Target, a WYL domain-containing protein from Bacillota (possibly one domain of it): MLFSFESKHNGYRYEFSPYALIWSQDYYYAVGWSEKHSKLAQFRVDRMTTVELLVQGAIPAQGFDPAVYVHQVFGMFGSDIRRITLLCENSTMRSVVDRFGEEVKTEIVDGEHFQATVDVAPSPPFFAWVFTFGGKIRITEPEEIAVKMREMAKWLQ

Starting design, a 92-residue minibinder: NNGLNLSKDEEGFEYLQAVIHLLDEKAAKFKGKDAKPFRKSLEKLAEEAEEAETKKELKKVIKKAKKVAKKYEKKFKDNEDFKNFVGVLKLL

Predicted complex (target, then binder):
């Protein structure tokens, strides 16, 4: 089944052959073959408007495995949830609670910082979330995850 | 099948693409009369980033985002969310 939709952000109309709907990091993603890109792509469902079913046949999902795709692209393969410690400036408390819920375990560190303990998959979207606080949230434990964050940050440079 | 190739180099690509995506989300929450054209500029750039296939293309999007942010510096000089947004852009 071939679908067409308009992106809320640019108004462009895309056509794609849907293969899976994947929940990741608080969003649903439609994953499939993008006619415009001539490859697999993912689109956030909340950014789609004016979705239309087209009469043309979809491109078959040859070799696509949703579990492999989720692991490789979204870092959610299996149940590899890690307990991660974040050192956070007080001003980020609302963002931490918004992301992890009111029940997130926090502990005062000093007059300017608190520590949050979270159970999360250490995936590229998680590291990106940490990065967008510009140093106001830092991964401190476990050490191998803190090292990976620093390595990924270096890739940007 | 480039979307499924997640070598260590592609892990970094996904990371950068996710950073740009999240910066667009933060921009979408900016308020005020001057915020709408700023938000629209960044929305267009986020879509370019979603369509990007290489690090070089993502870097071009980041350069455009920095230019947009500079254009609005005076209008948002007292906005702490904007200052944080610019701070993150400077790390890229």
């Amino acid at each position: 089944m071939l679908f067409s939709f308009e992106s809320k952000h640019n108004g462009y109309r895309y056509e794609f052959s849907p293969y899976a709907l994947i929940w990741s990091q608080d969003y649903y993603y439609a994953v499939g073959w993008s006619e415009k890109h001539s490859k697999l792509a993912q689109f956030r469902v909340d950014r789609m408007t004016t979705v239309e079913l087209l009469v043309q046949g979809a491109i078959p999902a040859q070799g696509f495995d949703p579990a492999v795709y989720v692991h490789q692209v979204f870092g959610m393969f299996g149940s590899d949830i890690r307990r991660i410690t974040l050192l956070c400036e007080n001003s980020t408390m609302r963002s931490v609670v918004d992301r992890f819920g009111e029940e997130v375990k926090t502990e005062i560190v000093d007059g300017e910082h608190f520590q949050a303990t979270v159970d999360v998959a250490p995936s590229p979207p998680f590291f990106a979330w940490v990065f967008t606080f510009g140093g106001k949230i830092r991964i401190t434990e476990p050490e191998e995850i803190a090292v990976k964050m620093r390595e990924m940050a270096k890739w940007l440079q | 099948n480039n979307g499924l190739n997640l070598s260590k180099d592609e892990e970094g690509f996904e990371y950068l693409q996710a950073v740009i995506h999240l910066l667009d989300e933060k921009a979408a929450k900016f308020k005020g009369k001057d915020a709408k054209p700023f938000r629209k500029s960044l929305e267009k750039l986020a879509e370019e980033a979603e369509e990007a296939e290489t690090k070089k293309e993502l870097k071009k999007v980041i350069k455009k985002a920095k230019k947009v942010a500079k254009k609005y510096e005076k209008k948002f000089k007292d906005n702490e969310d904007f200052k944080n947004f610019v701070g993150v852009l400077k790390l890229l």

WYL domains are best known from bacterial transcription regulators. The starting design places helix 1 across a mostly hydrophobic patch of the target, built from F127, A128, F131, M152, W155 and L156, with W129 and T132 alongside. From the binder, Y15, L16, V19 and L22 face this patch, joined by V88, L91 and L92 near the C-terminus. Around it lies a charged rim, where binder acids E11, D24, E50 and E51 pair with target bases K148, R47 and K36. Binder lysines K55 and K59 form side-chain H-bonds to the backbone of W155 and L156.

Every structure and every effect on binding reported here is computed by a prediction model, not measured. Each variant is built from the working design, the best found so far, and replaces it only if it is superior by the score.

### K8Q

Substitution K8Q, at the N-terminal end of helix 1, is superior by the score and enters the working design. K8 has no steady contact with the target; Q8 gains only a light touch on W155, while the whole pose shifts a little. So small a contact does not explain the gain.

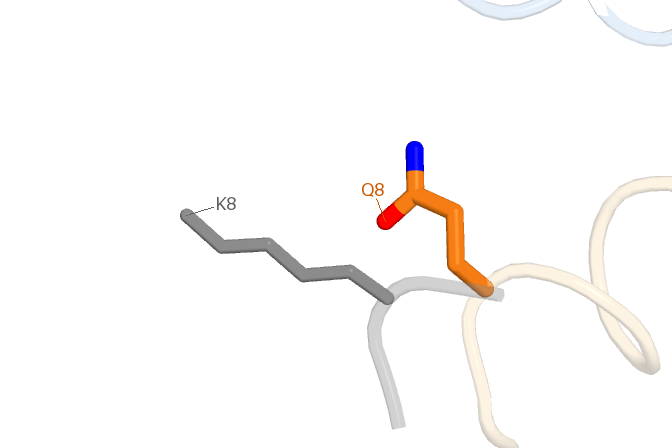
Close-up of K8Q, with the old side chain in gray and the new one in orange; the target is blue in these views, but none of its residues is close enough to be drawn. Throughout, dashed lines are the polar contacts of just the one model drawn; the discussion ignores those that don't recur across predictions.

### K26N

K26 sits in the second half of helix 1, where its long side chain lies against T132 of the target. Substitution K26N underperforms in silico by a large margin, so K26 stays. N26 only grazes T132, and a new contact between binder E47 and target H9 does not compensate. The shorter side chain probably reaches less far, though one weakened contact seems a thin explanation for so large a loss.

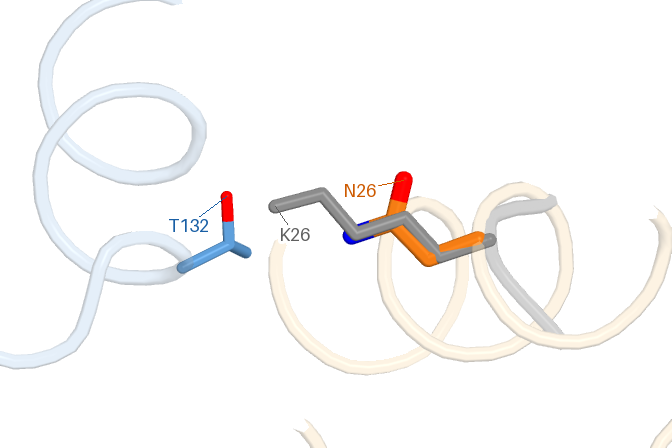
Close-up of K26N, with the old binder laid onto the new pose and target residue T132 drawn.

### L22D/G87K

This variant joins L22D, in the middle of helix 1, to G87K, in helix 4. It outperforms the working design in silico, and both substitutions are carried forward. L22 lies against A128, W129 and T132; D22 keeps T132 and adds a side-chain H-bond to the backbone of W129. G87 touches nothing steadily, whereas K87 forms a side-chain H-bond to the backbone of G134. Elsewhere, K26 gains F133 and E50 pairs with R47, but the salt bridge from E11 to K148 is lost. New polar contacts may outweigh the lost hydrophobic one, but the pair cannot show which substitution matters.

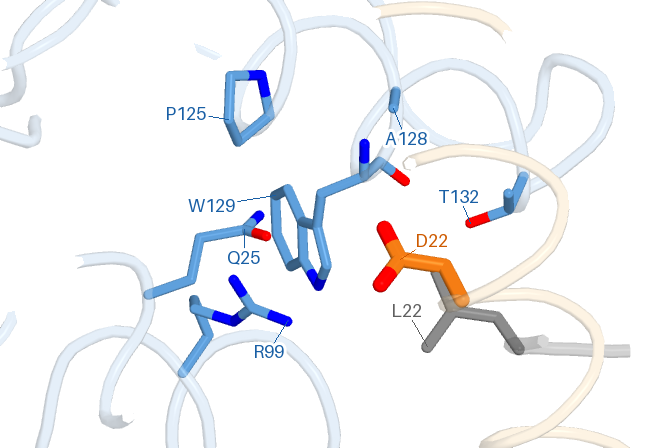
Close-up of L22D, with target residues including A128, W129 and T132 drawn.

### K26W/K55Y

Here K26W, in helix 1, is combined with K55Y, in helix 3. Predicted binding is greatly reduced, and the variant is dropped. In the working design K26 forms an H-bond to T132 and lies against T132 and F133, while the side chain of K55 forms an H-bond to the backbone of W155. The model no longer places the variant reliably on the target, so there are no new contacts to read. Both substitutions exchange a flexible, charged chain for a bulky aromatic one, which may suit these positions poorly. The two effects cannot be separated here, although K26N already suggests that position 26 is sensitive.

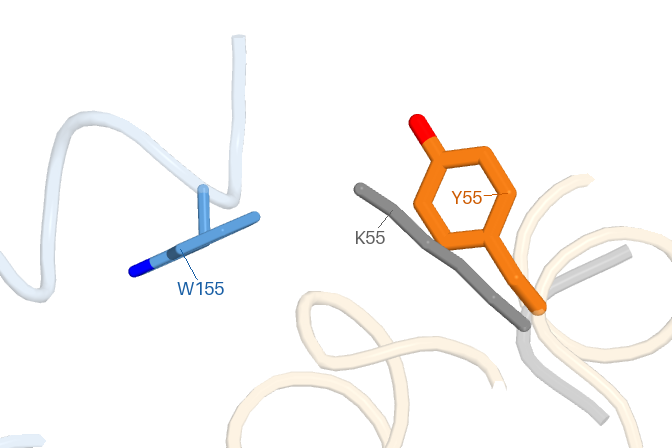
Close-up of K55Y, with the variant laid onto the earlier design's pose and target residue W155 drawn.

### V19S

V19 lies midway along helix 1, against A128 and F131 of the target. Substitution V19S is far inferior by the score, and V19 is retained. The model finds no dependable placement for the variant, so what S19 would touch is unknown. Serine is smaller and more polar than valine, and probably fills this hydrophobic spot poorly.

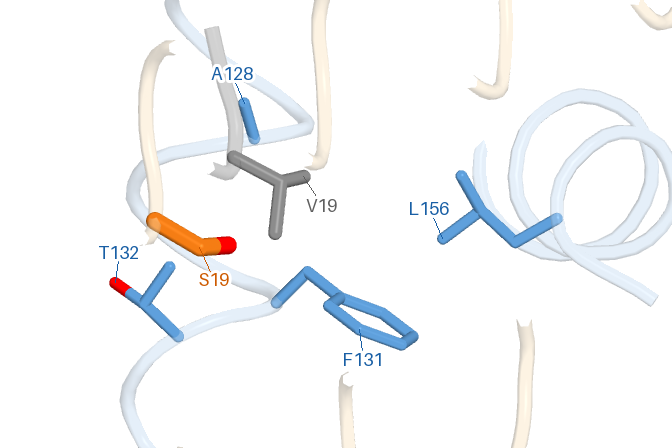
Close-up of V19S, with the variant laid onto the earlier design's pose and target residues A128, F131, T132 and L156 drawn.

### Y15M

Substitution Y15M falls in the part of helix 1 that faces the center of the hydrophobic patch. Predicted binding is improved, and M15 joins the working design. Y15 contacts F127, A128, M152, A153 and L156. M15 gives up A153 but keeps the other four and adds P124, F131 and M149. As the pose shifts, D9 gains an H-bond to W155, and E11 regains its salt bridge with K148 and meets P124. In exchange, Q8 loses W155 and D22 loses its steady contacts with W129 and T132. A likely reason for the gain is that methionine's flexible, hydrophobic chain adapts to this patch better than a rigid aromatic ring.

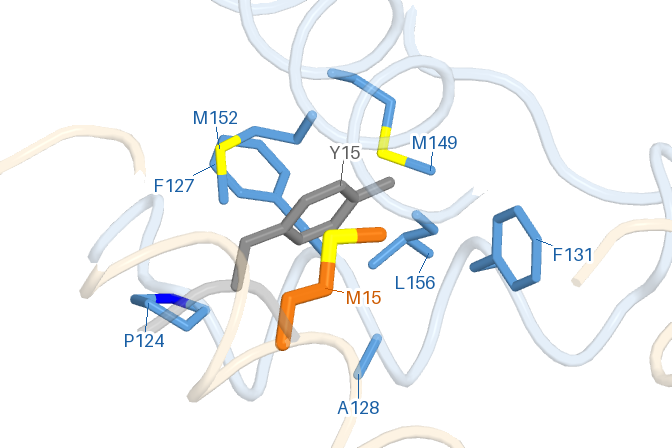
Close-up of Y15M, with target residues P124, F127, A128, F131, M149, M152 and L156 drawn.

### G12A

G12, one helical turn before M15, passes close to M152, W155 and L156 with only slight contact. Substitution G12A is inferior by the score, and the glycine is kept. A12 does settle against W155, but three other binder residues lose that tryptophan: D9 its H-bond, L16 and K55 their packing. The added methyl group may crowd a tight spot, costing more contacts than it brings.

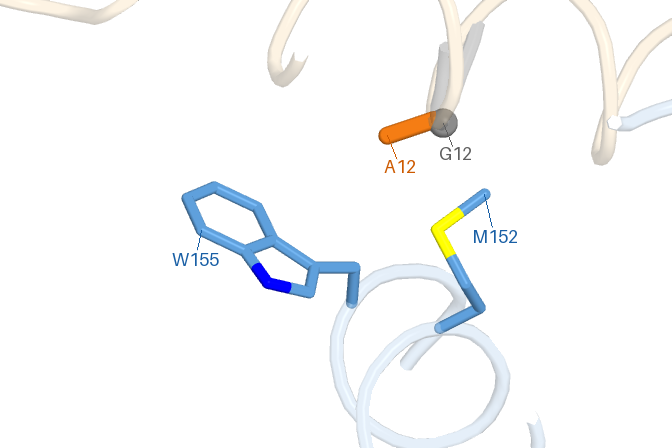
Close-up of G12A, with the old binder laid onto the new pose and target residues M152 and W155 drawn.

### L92N

L92 is the binder's last residue, in a loop, and rests on F131 and L156 of the target. Substitution L92N underperforms in silico, so the leucine remains. N92 makes only faint contact with F131, L156 and Q157. The pose also shifts, with L16 losing W155 while D22 regains T132. Asparagine is polar, and probably a weaker partner for these hydrophobic residues than leucine.

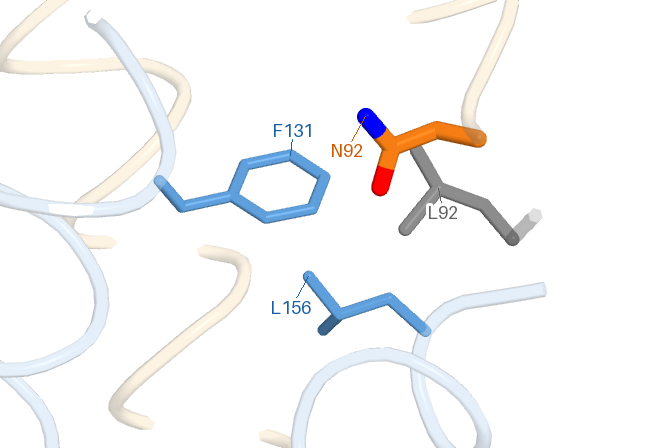
Close-up of L92N, with target residues F131 and L156 drawn.

### L6P/A18H

Two substitutions come together: L6P, in the loop before helix 1, and A18H, on helix 1 near P125 and A128. Predicted binding is unchanged, and the working design stands. Position 6 has no steady contact before or after. H18 lies firmly against P125, which A18 only brushes, and D22 regains T132. These extra contacts bring no visible benefit, and the contacts do not say why.

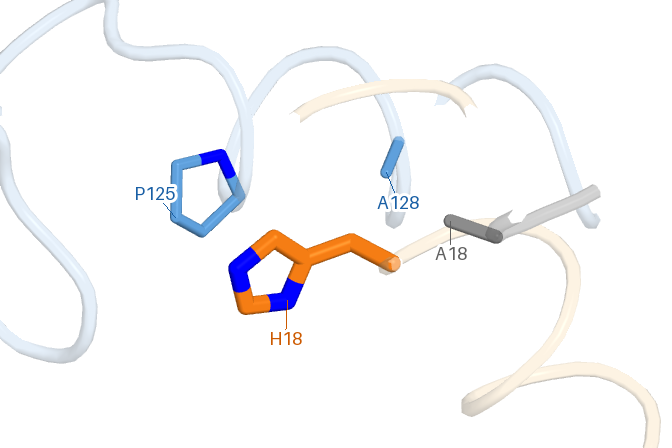
Close-up of A18H, with target residues P125 and A128 drawn.

### E50A

E50, in helix 2, no longer has a steady partner on the target in the working design. Substitution E50A leaves the score essentially level, and E50 is retained. A50 makes no steady contact either, so the result fits a side chain that contributes little in this pose.

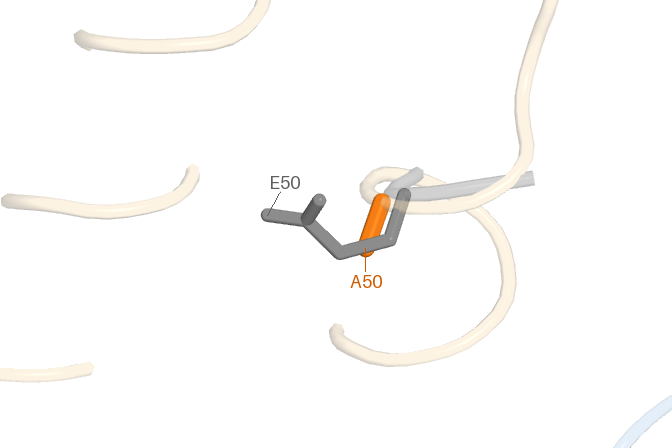
Close-up of E50A, with the old binder laid onto the new pose and no target residue close enough to be drawn.

### A18H

Tested without L6P, substitution A18H again gives unchanged predicted binding, and A18 stays. H18 makes the same contact with P125 as before. The larger side chain is evidently tolerated at this position, but touching P125 appears to add little. Since the paired variant scored no differently, L6P shows no clear effect of its own.

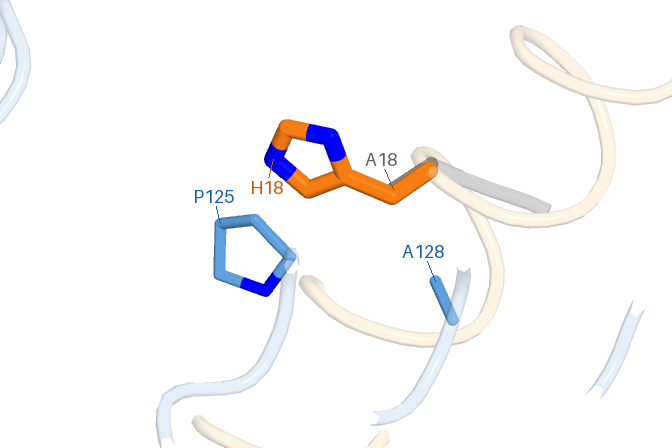
Close-up of A18H alone, with the old binder laid onto the new pose and target residues P125 and A128 drawn.

### D24N

D24 lies on helix 1. It pairs with R47 in the starting design but has no steady contact in the working design. With substitution D24N the variant is neither superior nor inferior by the score, and it is not adopted. N24 also lacks a steady contact, and the pose moves slightly. Removing the negative charge probably costs little because no salt bridge is there to lose.

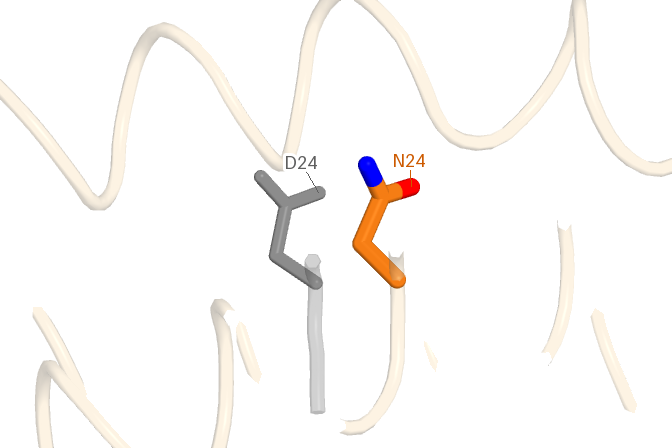
Close-up of D24N, with no target residue close enough to be drawn.

### P37G

Substitution P37G, in helix 2 and away from the target, scores on a par with the working design, which is kept. Neither residue has a steady contact. Elsewhere D22 gains T132 while L16 loses W155, small changes that may offset each other.

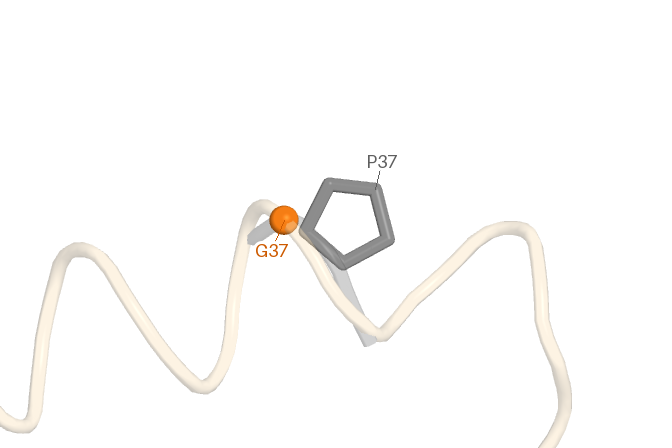
Close-up of P37G, with the old binder laid onto the new pose and no target residue close enough to be drawn.

### D22L/K55R

This variant returns position 22 to leucine, D22L, and changes the helix 3 lysine with K55R. Predicted binding is unchanged, so D22 and K55 both stay. L22 again lies against A128, W129 and T132, which D22 only grazes. R55 keeps K55's side-chain H-bond to the backbone of W155 and its packing there, as might be expected of another long, positively charged chain. E14 also gains a salt bridge with R47. Because leucine costs nothing visible here, aspartate at position 22 may not be what improved L22D/G87K, though K55R could be masking an effect.

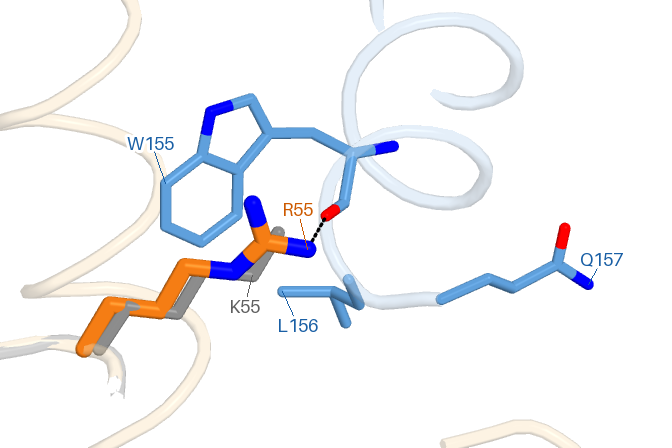
Close-up of K55R, with the old binder laid onto the new pose and target residues W155, L156 and Q157 drawn.

### A28Q

A28, toward the end of helix 1, has no steady contact with the target, and neither does Q28. Substitution A28Q matches the working design in silico and is not taken up. The pose shifts slightly, but a larger polar side chain seems to be accommodated without gain.

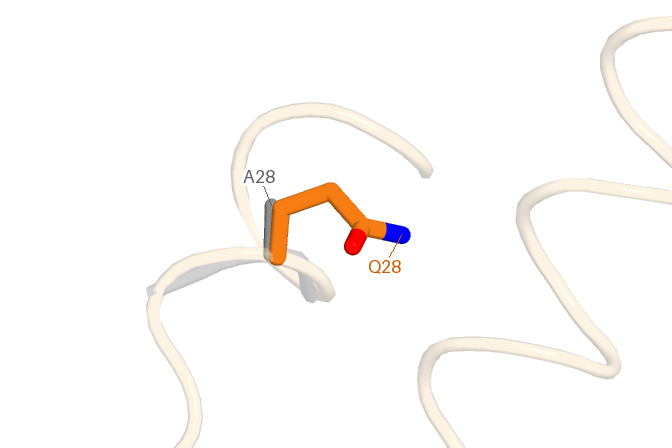
Close-up of A28Q, with the old binder laid onto the new pose and no target residue close enough to be drawn.

### E50V

A second replacement in helix 2, substitution E50V, also gives unchanged predicted binding, and E50 remains. V50 finds no steady partner; the only gain is D22 against T132. Like alanine, valine removes the charge at no visible cost.

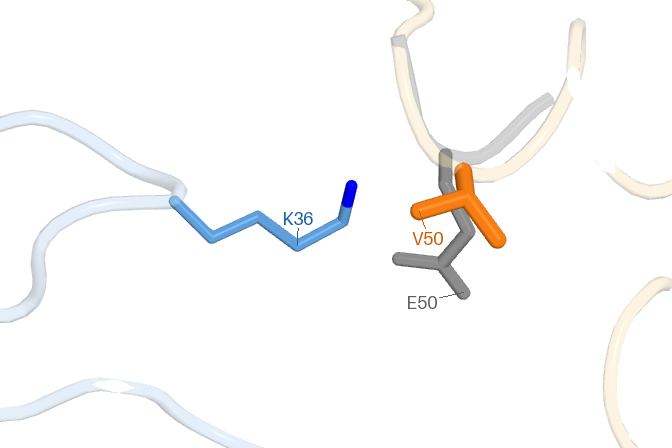
Close-up of E50V, with the old binder laid onto the new pose and target residue K36 drawn.

### E50R/N84K

The variant pairs E50R, in helix 2, with N84K, in helix 4. It is far inferior by the score, and neither substitution is kept. E50 has no steady contact, whereas the side chain of N84 forms an H-bond to the backbone of T132. The model gives no dependable placement for the variant. Position 50 tolerates losing its negative charge, but a positive one near target bases such as R47 and K36 could be repelled; losing N84 could equally be to blame. The pair leaves this open.

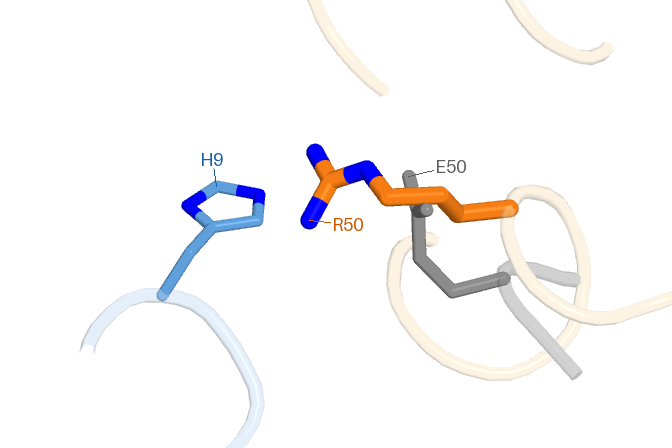
Close-up of E50R, with the variant laid onto the earlier design's pose and target residue H9 drawn.

### The final design

The best design carries K8Q, Y15M, L22D and G87K, and is far superior to the starting design by the score: NNGLNLSQDEEGFEMLQAVIHDLDEKAAKFKGKDAKPFRKSLEKLAEEAEEAETKKELKKVIKKAKKVAKKYEKKFKDNEDFKNFVKVLKLL

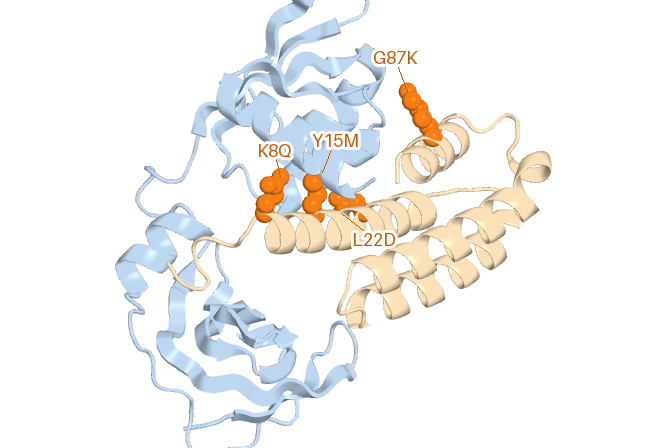
The whole final complex, with the target in pale blue, the binder in pale orange and the side chains that differ from the start shown as orange spheres.

### What this target wants from a binder

The predictions favor a helix that lays hydrophobic side chains along F127, A128, F131, M152 and L156. Position 15 carries much of this contact, and flexible methionine is preferred there to tyrosine. Position 19 wants a hydrophobic side chain such as valine, and position 92 favors leucine; the polar replacements tried at both score worse. Position 12 is best left as glycine, since even alanine disturbs the contacts around W155.

Around the patch, long or polar side chains that reach the target's backbone look useful. Lysine is the safest choice at position 26. At position 55, lysine or arginine can hold the backbone of W155, although arginine was tried only alongside D22L. K87 reaches G134 and N84 reaches T132, but neither has been tested alone. Position 22 appears to accept aspartate or leucine, with the same caution about paired substitutions. The gain from glutamine at position 8 has no clear explanation in the contacts.

Positions 18, 24, 28, 37 and 50 tolerate the single substitutions tried, so they offer freedom more than predicted affinity. The predictions advise against small polar residues in the hydrophobic center and against shortening K26. Aromatic residues at 26 and 55, and added positive charge at 50 and 84, are also best avoided, though those changes were tried only in pairs.